Substitutions in a minibinder against a fungal HD domain protein

The target is an HD domain-containing protein from the Mycenaceae, and the sequence may represent a single domain. Its site spans several helices and neighbouring loops, mixing charged, aromatic and aliphatic residues.

Target sequence: MSLATESHFLATIRTIDPHIDNSVVENMAANLQTRYSEPQRAYHTIEHVSFMLSALKTESTPPRGIIELAIWFHDCVYSPIKGSPWNEHESIHVWEEFVAETKSDEMIKLRAAVTSLIEATIDHAIPSSLPSPLETADVALLLDLDMSILGQPPSDYDRYAQGVRTEYAHYPDEEYRVGRTKVLQTFLARGKIFIGDGKEELETRARMNIQSEINRLKV

Starting binder, 94 residues: SSEAKKLIERLIALLKEKYGNSSLYSLLIKSRNNIETADDHDRVKFRKRFKFKKRQVKKDDPEFPKEGLRLLKQIIDSPYFKNAKHVPEIDKPN

This is the structural model for those sequences.
């Protein structure tokens, strides 16, 4: 059962402030569904949001609202042509405009924390300072959830990798192979791909999957 | 890179007491720490992030120091950042 539903988004918002105008929240919920159904998306779809929400529920009970919101908004604008950091900055704009539309003091208190979470997905690194109520563990969890696809079984990884190839269809094969290999090698060069504790098995599988893709790209 | 690093250090020093918890401060620290190893791709990304932060600060914080905005503009316009050539990017592994 997918957690990436309008009703789940509404429940997250109502837990934060039950007094927000229903039409404001319902309009954003519908807008997010439309955005995540855009035709250029192959991996960065509603399924990506659903995967992260499901994994969050396994990692944290109850999940923190700021992390759920960051999951919903962090890829809500996605153009492979424009790339990073344009995608993340525009996603932050959508989030911050929504906060303004709610006219909610409770949402305003969380605005900077969710903005920081989205911004951290630009380079998958924890910033040196974090606005209240954001904690280091929150950022680590979001970043690990966003990268957890890398450590999934090979068939799931291959589907994800094909999704990325589809999204970047504007690159000829040789340019894609070169650019994709460079990004994957950058992640292999990190001491750790996953930040949180107890991620050793996920780390090992992710490194194997990444190396396997790099090997296939050489052909 | 020596001149961009000096500007970044001056802005870090200016912001440390009142803005040490800000996302701009964190970005400045990261940029300084990577200044010797950043390639053109990294420099283009940092420049775009500094532009975004400048716009957000101007919108959201009327008390942000004028000298801070001046230094941030100088960083954005420094040859180290301005002359970096955009390269094709396959964003992130995700």
């Amino acid at each position: 059962m997918s957690l990436a539903t309008e009703s789940h988004f509404l429940a997250t918002i109502r837990t934060i402030d039950p007094h927000i105008d229903n039409s404001v929240v319902e309009n954003m919920a519908a807008n997010l569904q439309t955005r995540y159904s855009e035709p250029q998306r192959a991996y960065h779809t509603i399924e990506h949001v659903s995967f992260m929400l499901s994994a969050l529920k396994t990692e944290s009970t109850p999940p923190r609202g700021i992390i759920e919101l960051a999951i919903w908004f962090h890829d809500c604008v996605y153009s492979p042509i424009k790339g990073s950091p344009w995608n993340e900055h525009e996603s932050i704009h959508v989030w911050e405009e929504f906060v303004a539309e709610t006219k909610s003091d409770e949402m305003i208190k969380l605005r900077a924390a969710v903005t920081s979470l989205i911004e951290a997905t630009i380079d998958h690194a924890i910033p040196s300072s974090l606005p209240s109520p954001l904690e280091t563990a929150d950022v680590a969890l979001l970043l690990d959830l966003d990268m957890s696809i890398l450590g999934q079984p090979p068939s799931d990884y291959d589907r994800y990798a094909q999704g990325v190839r589809t999204e970047y269809a504007h690159y000829p094969d040789e340019e894609y192979r070169v650019g994709r290999t460079k990004v994957l090698q950058t992640f292999l060069a990190r001491g750790k791909i996953f930040i949180g504790d107890g991620k050793e098995e996920l780390e090992t599988r992710a490194r194997m999957n990444i190396q396997s893709e790099i090997n296939r790209l050489k052909v | 890179s020596s001149e961009a690093k000096k500007l970044i250090e001056r802005l870090i020093a200016l912001l440390k007491e009142k803005y040490g918890n800000s996302s701009l401060y964190s970005l400045l620290i990261k940029s300084r720490n990577n200044i010797e190893t950043a390639d053109d791709h990294d420099r283009v990304k940092f420049r775009k992030r500094f532009k975004f932060k400048k716009r957000q600060v101007k919108k959201d914080d009327p008390e942000f120091p004028k000298e801070g905005l001046r230094l941030l503009k100088q960083i954005i316009d420094s040859p180290y950042f301005k002359n970096a050539k955009h390269v094709p990017e396959i964003d992130k592994p995700n």

Structures and outcomes here are all computed, with nothing measured in a laboratory. Each step makes one substitution in the incumbent, the best binder so far.

1. Lys92, in a binder loop, forms a salt bridge with target Glu88 and a hydrogen bond to the target's Thr121 backbone. What does arginine in place of Lys92 do to predicted engagement? Result: probably no change, so the incumbent stays. Arginine lies against target Lys182 and Val183 instead, perhaps trading one set of contacts for a comparable one.

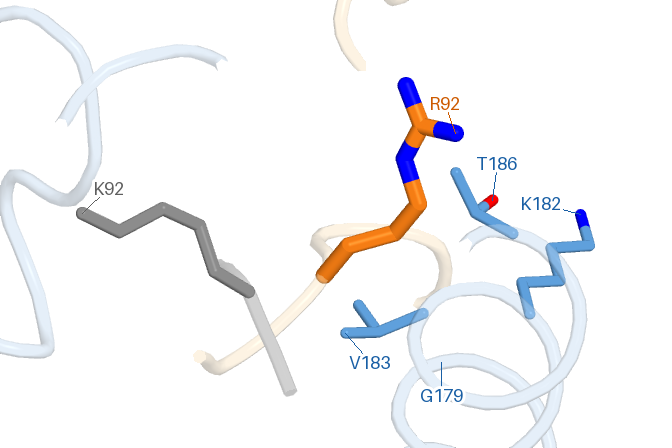
Arginine in place of Lys92 near target Lys182 and Val183, with the old binder overlaid on the new pose (old side chain gray, new orange, target residues blue). Dashes in these pictures mark polar contacts in a single prediction; the description keeps to bonds found in a majority of the models.

2. Lys45, in the binder's third helix, rests on target Pro85. What verdict would you give glutamate in place of Lys45? Result: very unfavourable; predicted binding drops sharply. Glutamate still touches Pro85, but binder Lys30 loses its salt bridge to target Asp123, and binder Arg49 leaves target Pro85 and Ile122. A negative charge probably suits this acidic neighbourhood poorly.

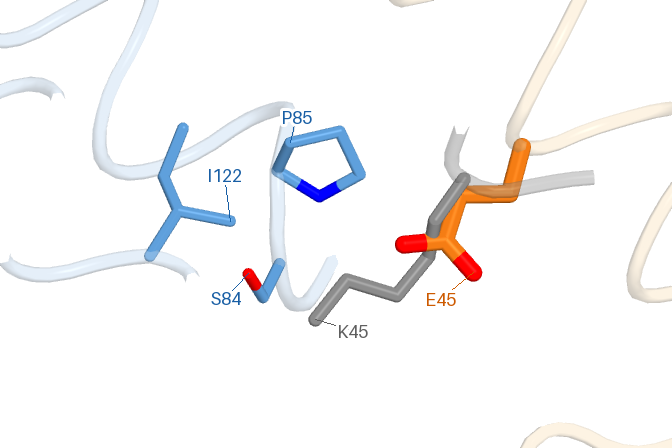
Glutamate in place of Lys45, with target Ser84, Pro85 and Ile122.

3. Phe52, also in the third helix, lies against target His89, Ile92 and His93. How does isoleucine in place of Phe52 compare with the incumbent? Result: its predicted affinity falls far short. No reliable binding arrangement emerges. A short, branched side chain probably cannot cover the surface that the flat ring spans.

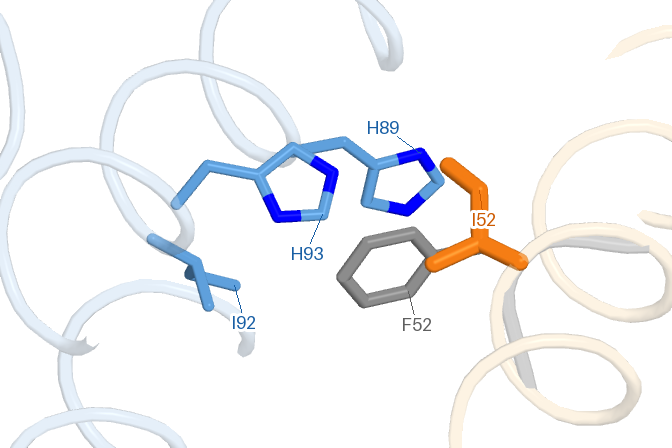
Isoleucine in place of Phe52, overlaid on the earlier pose, with target His89, Ile92 and His93.

4. Arg49, a turn earlier, touches target Pro85 and Ile122 and pairs with target Asp123. What follows from proline in place of Arg49? Result: much weaker predicted engagement. The binder's placement becomes uncertain. Proline removes both charge and reach, and may also distort the helix.

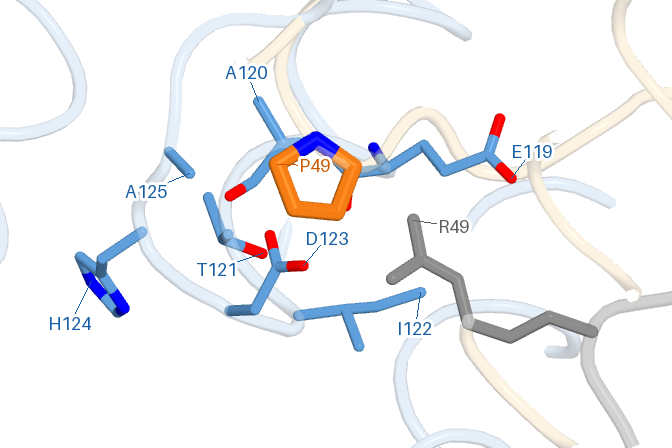
Proline in place of Arg49, overlaid on the earlier pose, with target Glu119 through Ala125.

5. Lys54, in the third helix, has no consistent contact with the target. How would you judge leucine in place of Lys54? Result: favourable; predicted binding rises, and this variant becomes the incumbent. Leucine makes no steady contact either. Elsewhere, binder Lys45 gains a hydrogen bond to the target's Ile122 backbone, and binder Glu89 pairs with target Lys182. The effect seems indirect, possibly through a steadier helix.

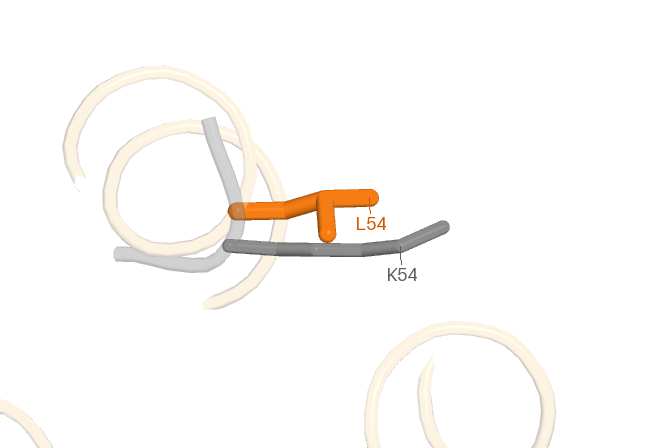
Leucine in place of Lys54, with no target residue near enough to draw.

6. Lys59, further along that helix, has no regular target partner. How does arginine in place of Lys59 compare? Result: it closely matches the incumbent in predicted affinity and is not kept. Arginine pairs with target Glu96 but approaches target Arg111, so attraction and repulsion may cancel.

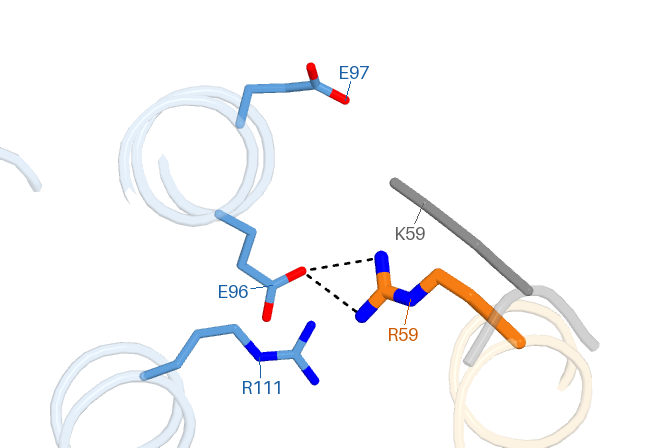
Arginine in place of Lys59, with target Glu96, Glu97 and Arg111.

7. Binder Lys45 now touches target Ser84 and Pro85 and hydrogen-bonds to the target's Ile122 backbone. What is the consequence of leucine in place of Lys45? Result: probably much weaker engagement. Leucine contacts Pro85 and Ile122 but cannot make that bond. Together with step 2, this suggests that the position needs lysine's positive, hydrogen-donating tip.

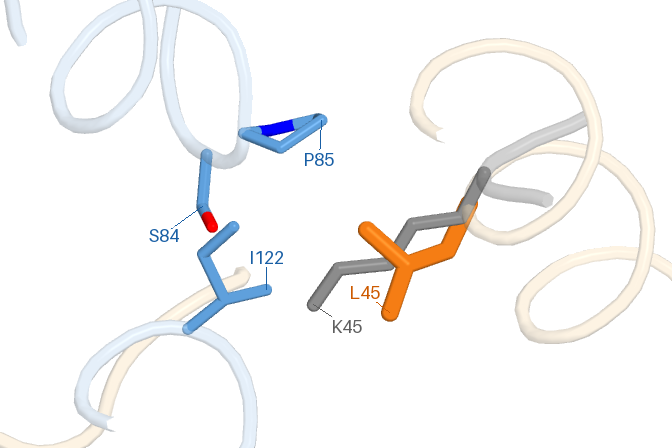
Leucine in place of Lys45, with target Ser84, Pro85 and Ile122.

8. Binder Arg49 lies along target Pro85, His89 and Ile122 and pairs with target Asp123. What is your verdict on glutamate in place of Arg49? Result: strongly unfavourable for predicted binding. The model finds no dependable pose, plausibly because the new negative charge faces target Glu119 and Asp123.

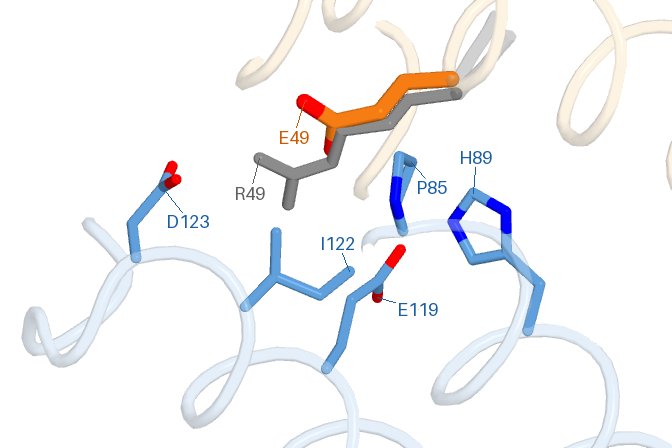
Glutamate in place of Arg49, with target Pro85, His89, Glu119, Ile122 and Asp123.

9. Gly20, in a binder loop, hydrogen-bonds through its backbone to target Ser129. Where does leucine in place of Gly20 stand against the incumbent? Result: about level in predicted affinity, so it is set aside. Leucine only grazes Ser129, suggesting that the backbone bond matters little.

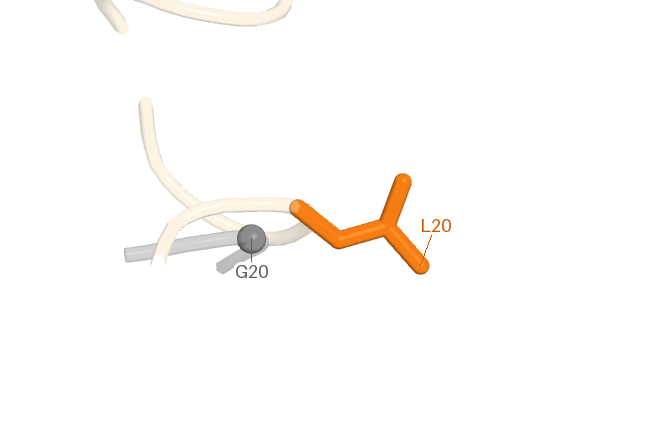
Leucine in place of Gly20, with no target residue within drawing range.

10. Binder Arg49 still meets target Pro85, His89, Ile122 and Asp123. What does glutamine in place of Arg49 do? Result: predicted engagement weakens greatly. Of those partners, only Pro85 remains. A shorter, neutral side chain apparently cannot replace arginine's packing and salt bridge.

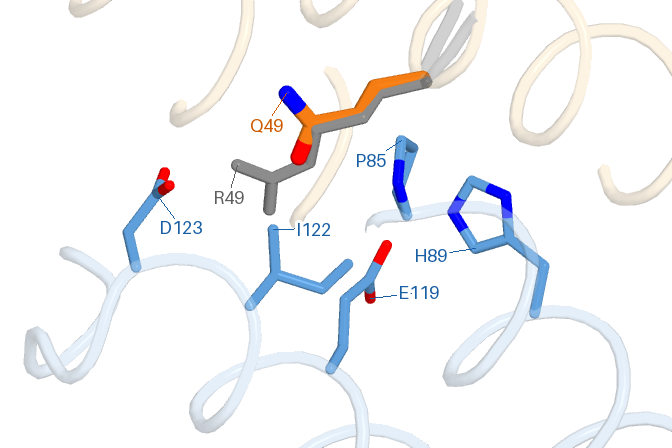
Glutamine in place of Arg49, with target Pro85, His89, Glu119, Ile122 and Asp123.

11. Ile90, in the binder's tail loop, sits among target Tyr168, Tyr171, Tyr176, Gly179 and Val183. How would you rate methionine in place of Ile90? Result: favourable; predicted binding goes up, making this the incumbent. Methionine keeps the tyrosines and Gly179 and exchanges Val183 for target Arg180. Its flexible chain may fit this aromatic pocket well, though distant contacts shift too.

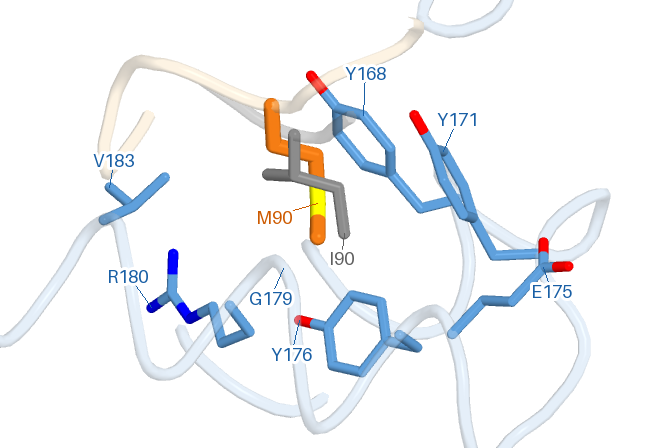
Methionine in place of Ile90, with target Tyr168, Tyr171, Tyr176, Gly179, Arg180 and Val183.

12. Ser26, in the binder's second helix, hydrogen-bonds to the target's Ser129 backbone. How does leucine in place of Ser26 measure up? Result: it falls short of the incumbent in predicted affinity. Leucine touches Ser129 without bonding, and binder Gly20 loses its bond to that residue too. A small polar side chain probably suits this serine-rich target loop better.

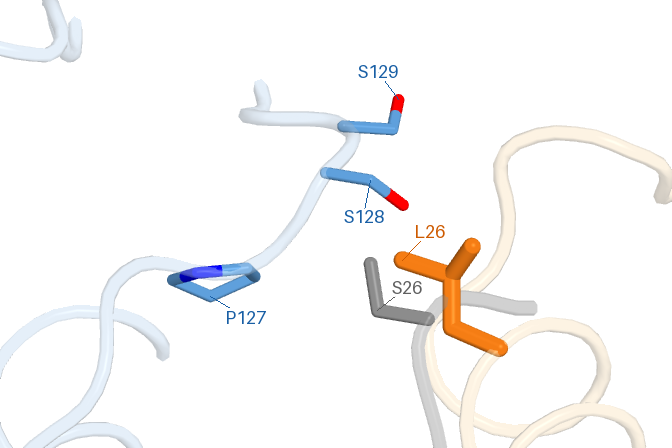
Leucine in place of Ser26, with target Pro127, Ser128 and Ser129.

13. Lys53, in the binder's third helix, forms a salt bridge with target Glu119. What would you expect from tryptophan in place of Lys53? Result: probably stronger engagement, and the substitution is carried forward. Tryptophan lies over target Thr115 and Glu119 and hydrogen-bonds to the latter, while binder Asn21 and Ser26 gain contacts with target Pro131 and Pro127, respectively. The broad ring likely adds packing while keeping a polar link.

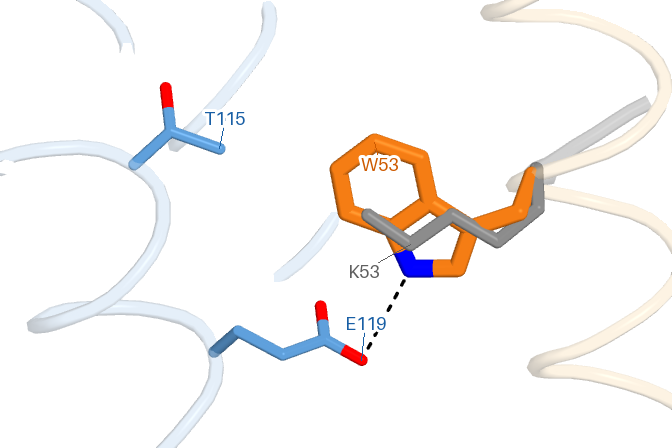
Tryptophan in place of Lys53, with target Thr115 and Glu119.

14. Binder Arg49 now pairs with both target Glu119 and Asp123, while touching target Pro85, His89 and Ile122. What verdict does lysine in place of Arg49 earn? Result: very unfavourable; modelled binding falls steeply. Lysine retains only Pro85 and the Asp123 bridge. Charge alone seems insufficient without arginine's wide, flat end.

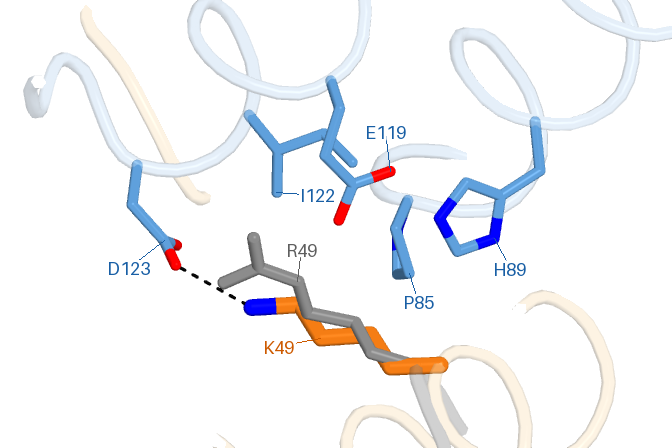
Lysine in place of Arg49, with target Pro85, His89, Glu119, Ile122 and Asp123.

15. Binder Arg49 has those same partners, with binder Trp53 a turn away. How does glutamine in place of Arg49 compare in this setting? Result: far below the incumbent in predicted affinity. This time glutamine keeps the packing and hydrogen-bonds to target Glu119, but forms no salt bridges. Packing without charge seems insufficient too.

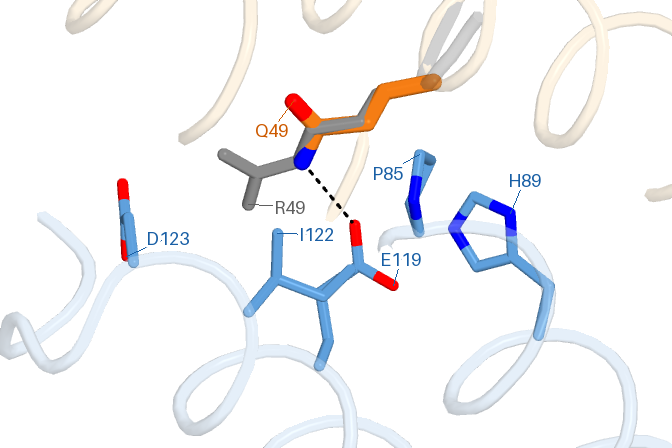
Glutamine in place of Arg49, with target Pro85, His89, Glu119, Ile122 and Asp123.

16. Binder Phe52 still covers target His89, Ile92 and His93. What does isoleucine in place of Phe52 do beside binder Trp53? Result: much weaker predicted engagement. Again the complex cannot be modelled with confidence, so the intervening gains apparently do not compensate for losing the ring.

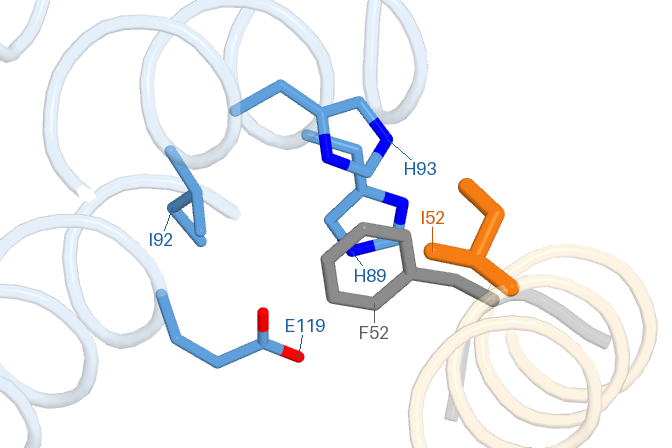
Isoleucine in place of Phe52, overlaid on the earlier pose, with target His89, Ile92, His93 and Glu119.

17. Asp60, in the binder's third helix, pairs with target Arg111 but lies near the like-charged target Glu96. How would you judge glutamate in place of Asp60? Result: neutral; predicted binding is flat, and the incumbent stays. Glutamate holds no lasting contact, perhaps shedding an attraction and a repulsion together.

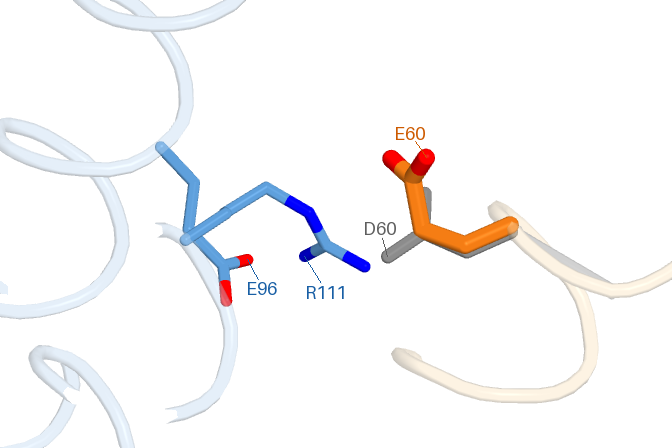
Glutamate in place of Asp60, with target Glu96 and Arg111.

18. Binder Met90 touches target Tyr168, Tyr171, Tyr176, Gly179 and Arg180. How does isoleucine in place of Met90, reversing step 11, compare? Result: it closely matches the incumbent in predicted affinity and is not adopted. Isoleucine keeps all these partners except Arg180. Methionine's earlier advantage may depend on the rest of the binder; the contacts do not explain the difference.

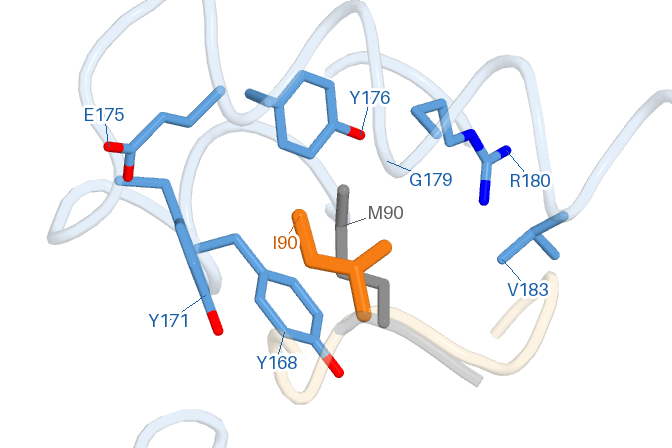
Isoleucine in place of Met90, with target Tyr168, Tyr171, Tyr176, Gly179, Arg180 and Val183.

The best design overall comes from step 13 and carries the Leu54, Met90 and Trp53 substitutions. It is predicted to bind far better than the starting binder, with a confidently modelled interface.

Final binder: SSEAKKLIERLIALLKEKYGNSSLYSLLIKSRNNIETADDHDRVKFRKRFKFWLRQVKKDDPEFPKEGLRLLKQIIDSPYFKNAKHVPEMDKPN

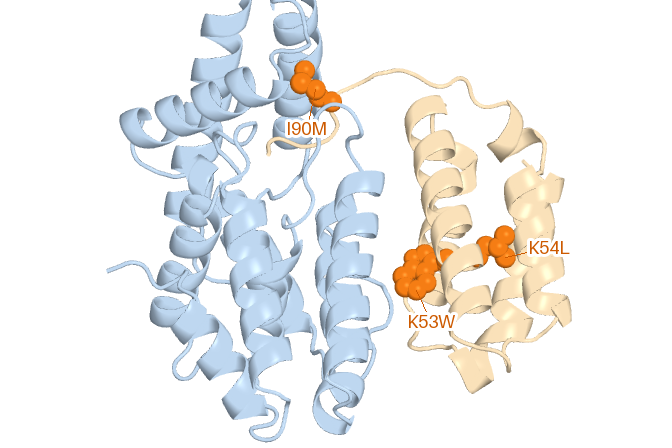
The whole final complex, with the target pale blue, the binder pale orange and the substituted side chains as orange spheres.

The predictions favour an interface built on the binder's third helix. Position 49 needs arginine, which both packs against the target and pairs with its Glu119 and Asp123. Position 52 favours phenylalanine over target His89, Ile92 and His93, and position 45 favours lysine near the target's Ile122 backbone. Tryptophan at 53 and leucine at 54 each improve predicted binding, the latter without steady contact.

Outside that helix, the models favour small, polar serine at binder position 26 and either methionine or isoleucine at 90, among the target's tyrosines. Binder positions 20, 59, 60 and 92 tolerate the substitutions tried. The predictions argue against acidic residues at 45 or 49, leucine at 26 or 45, isoleucine at 52, and even a conservative replacement of Arg49.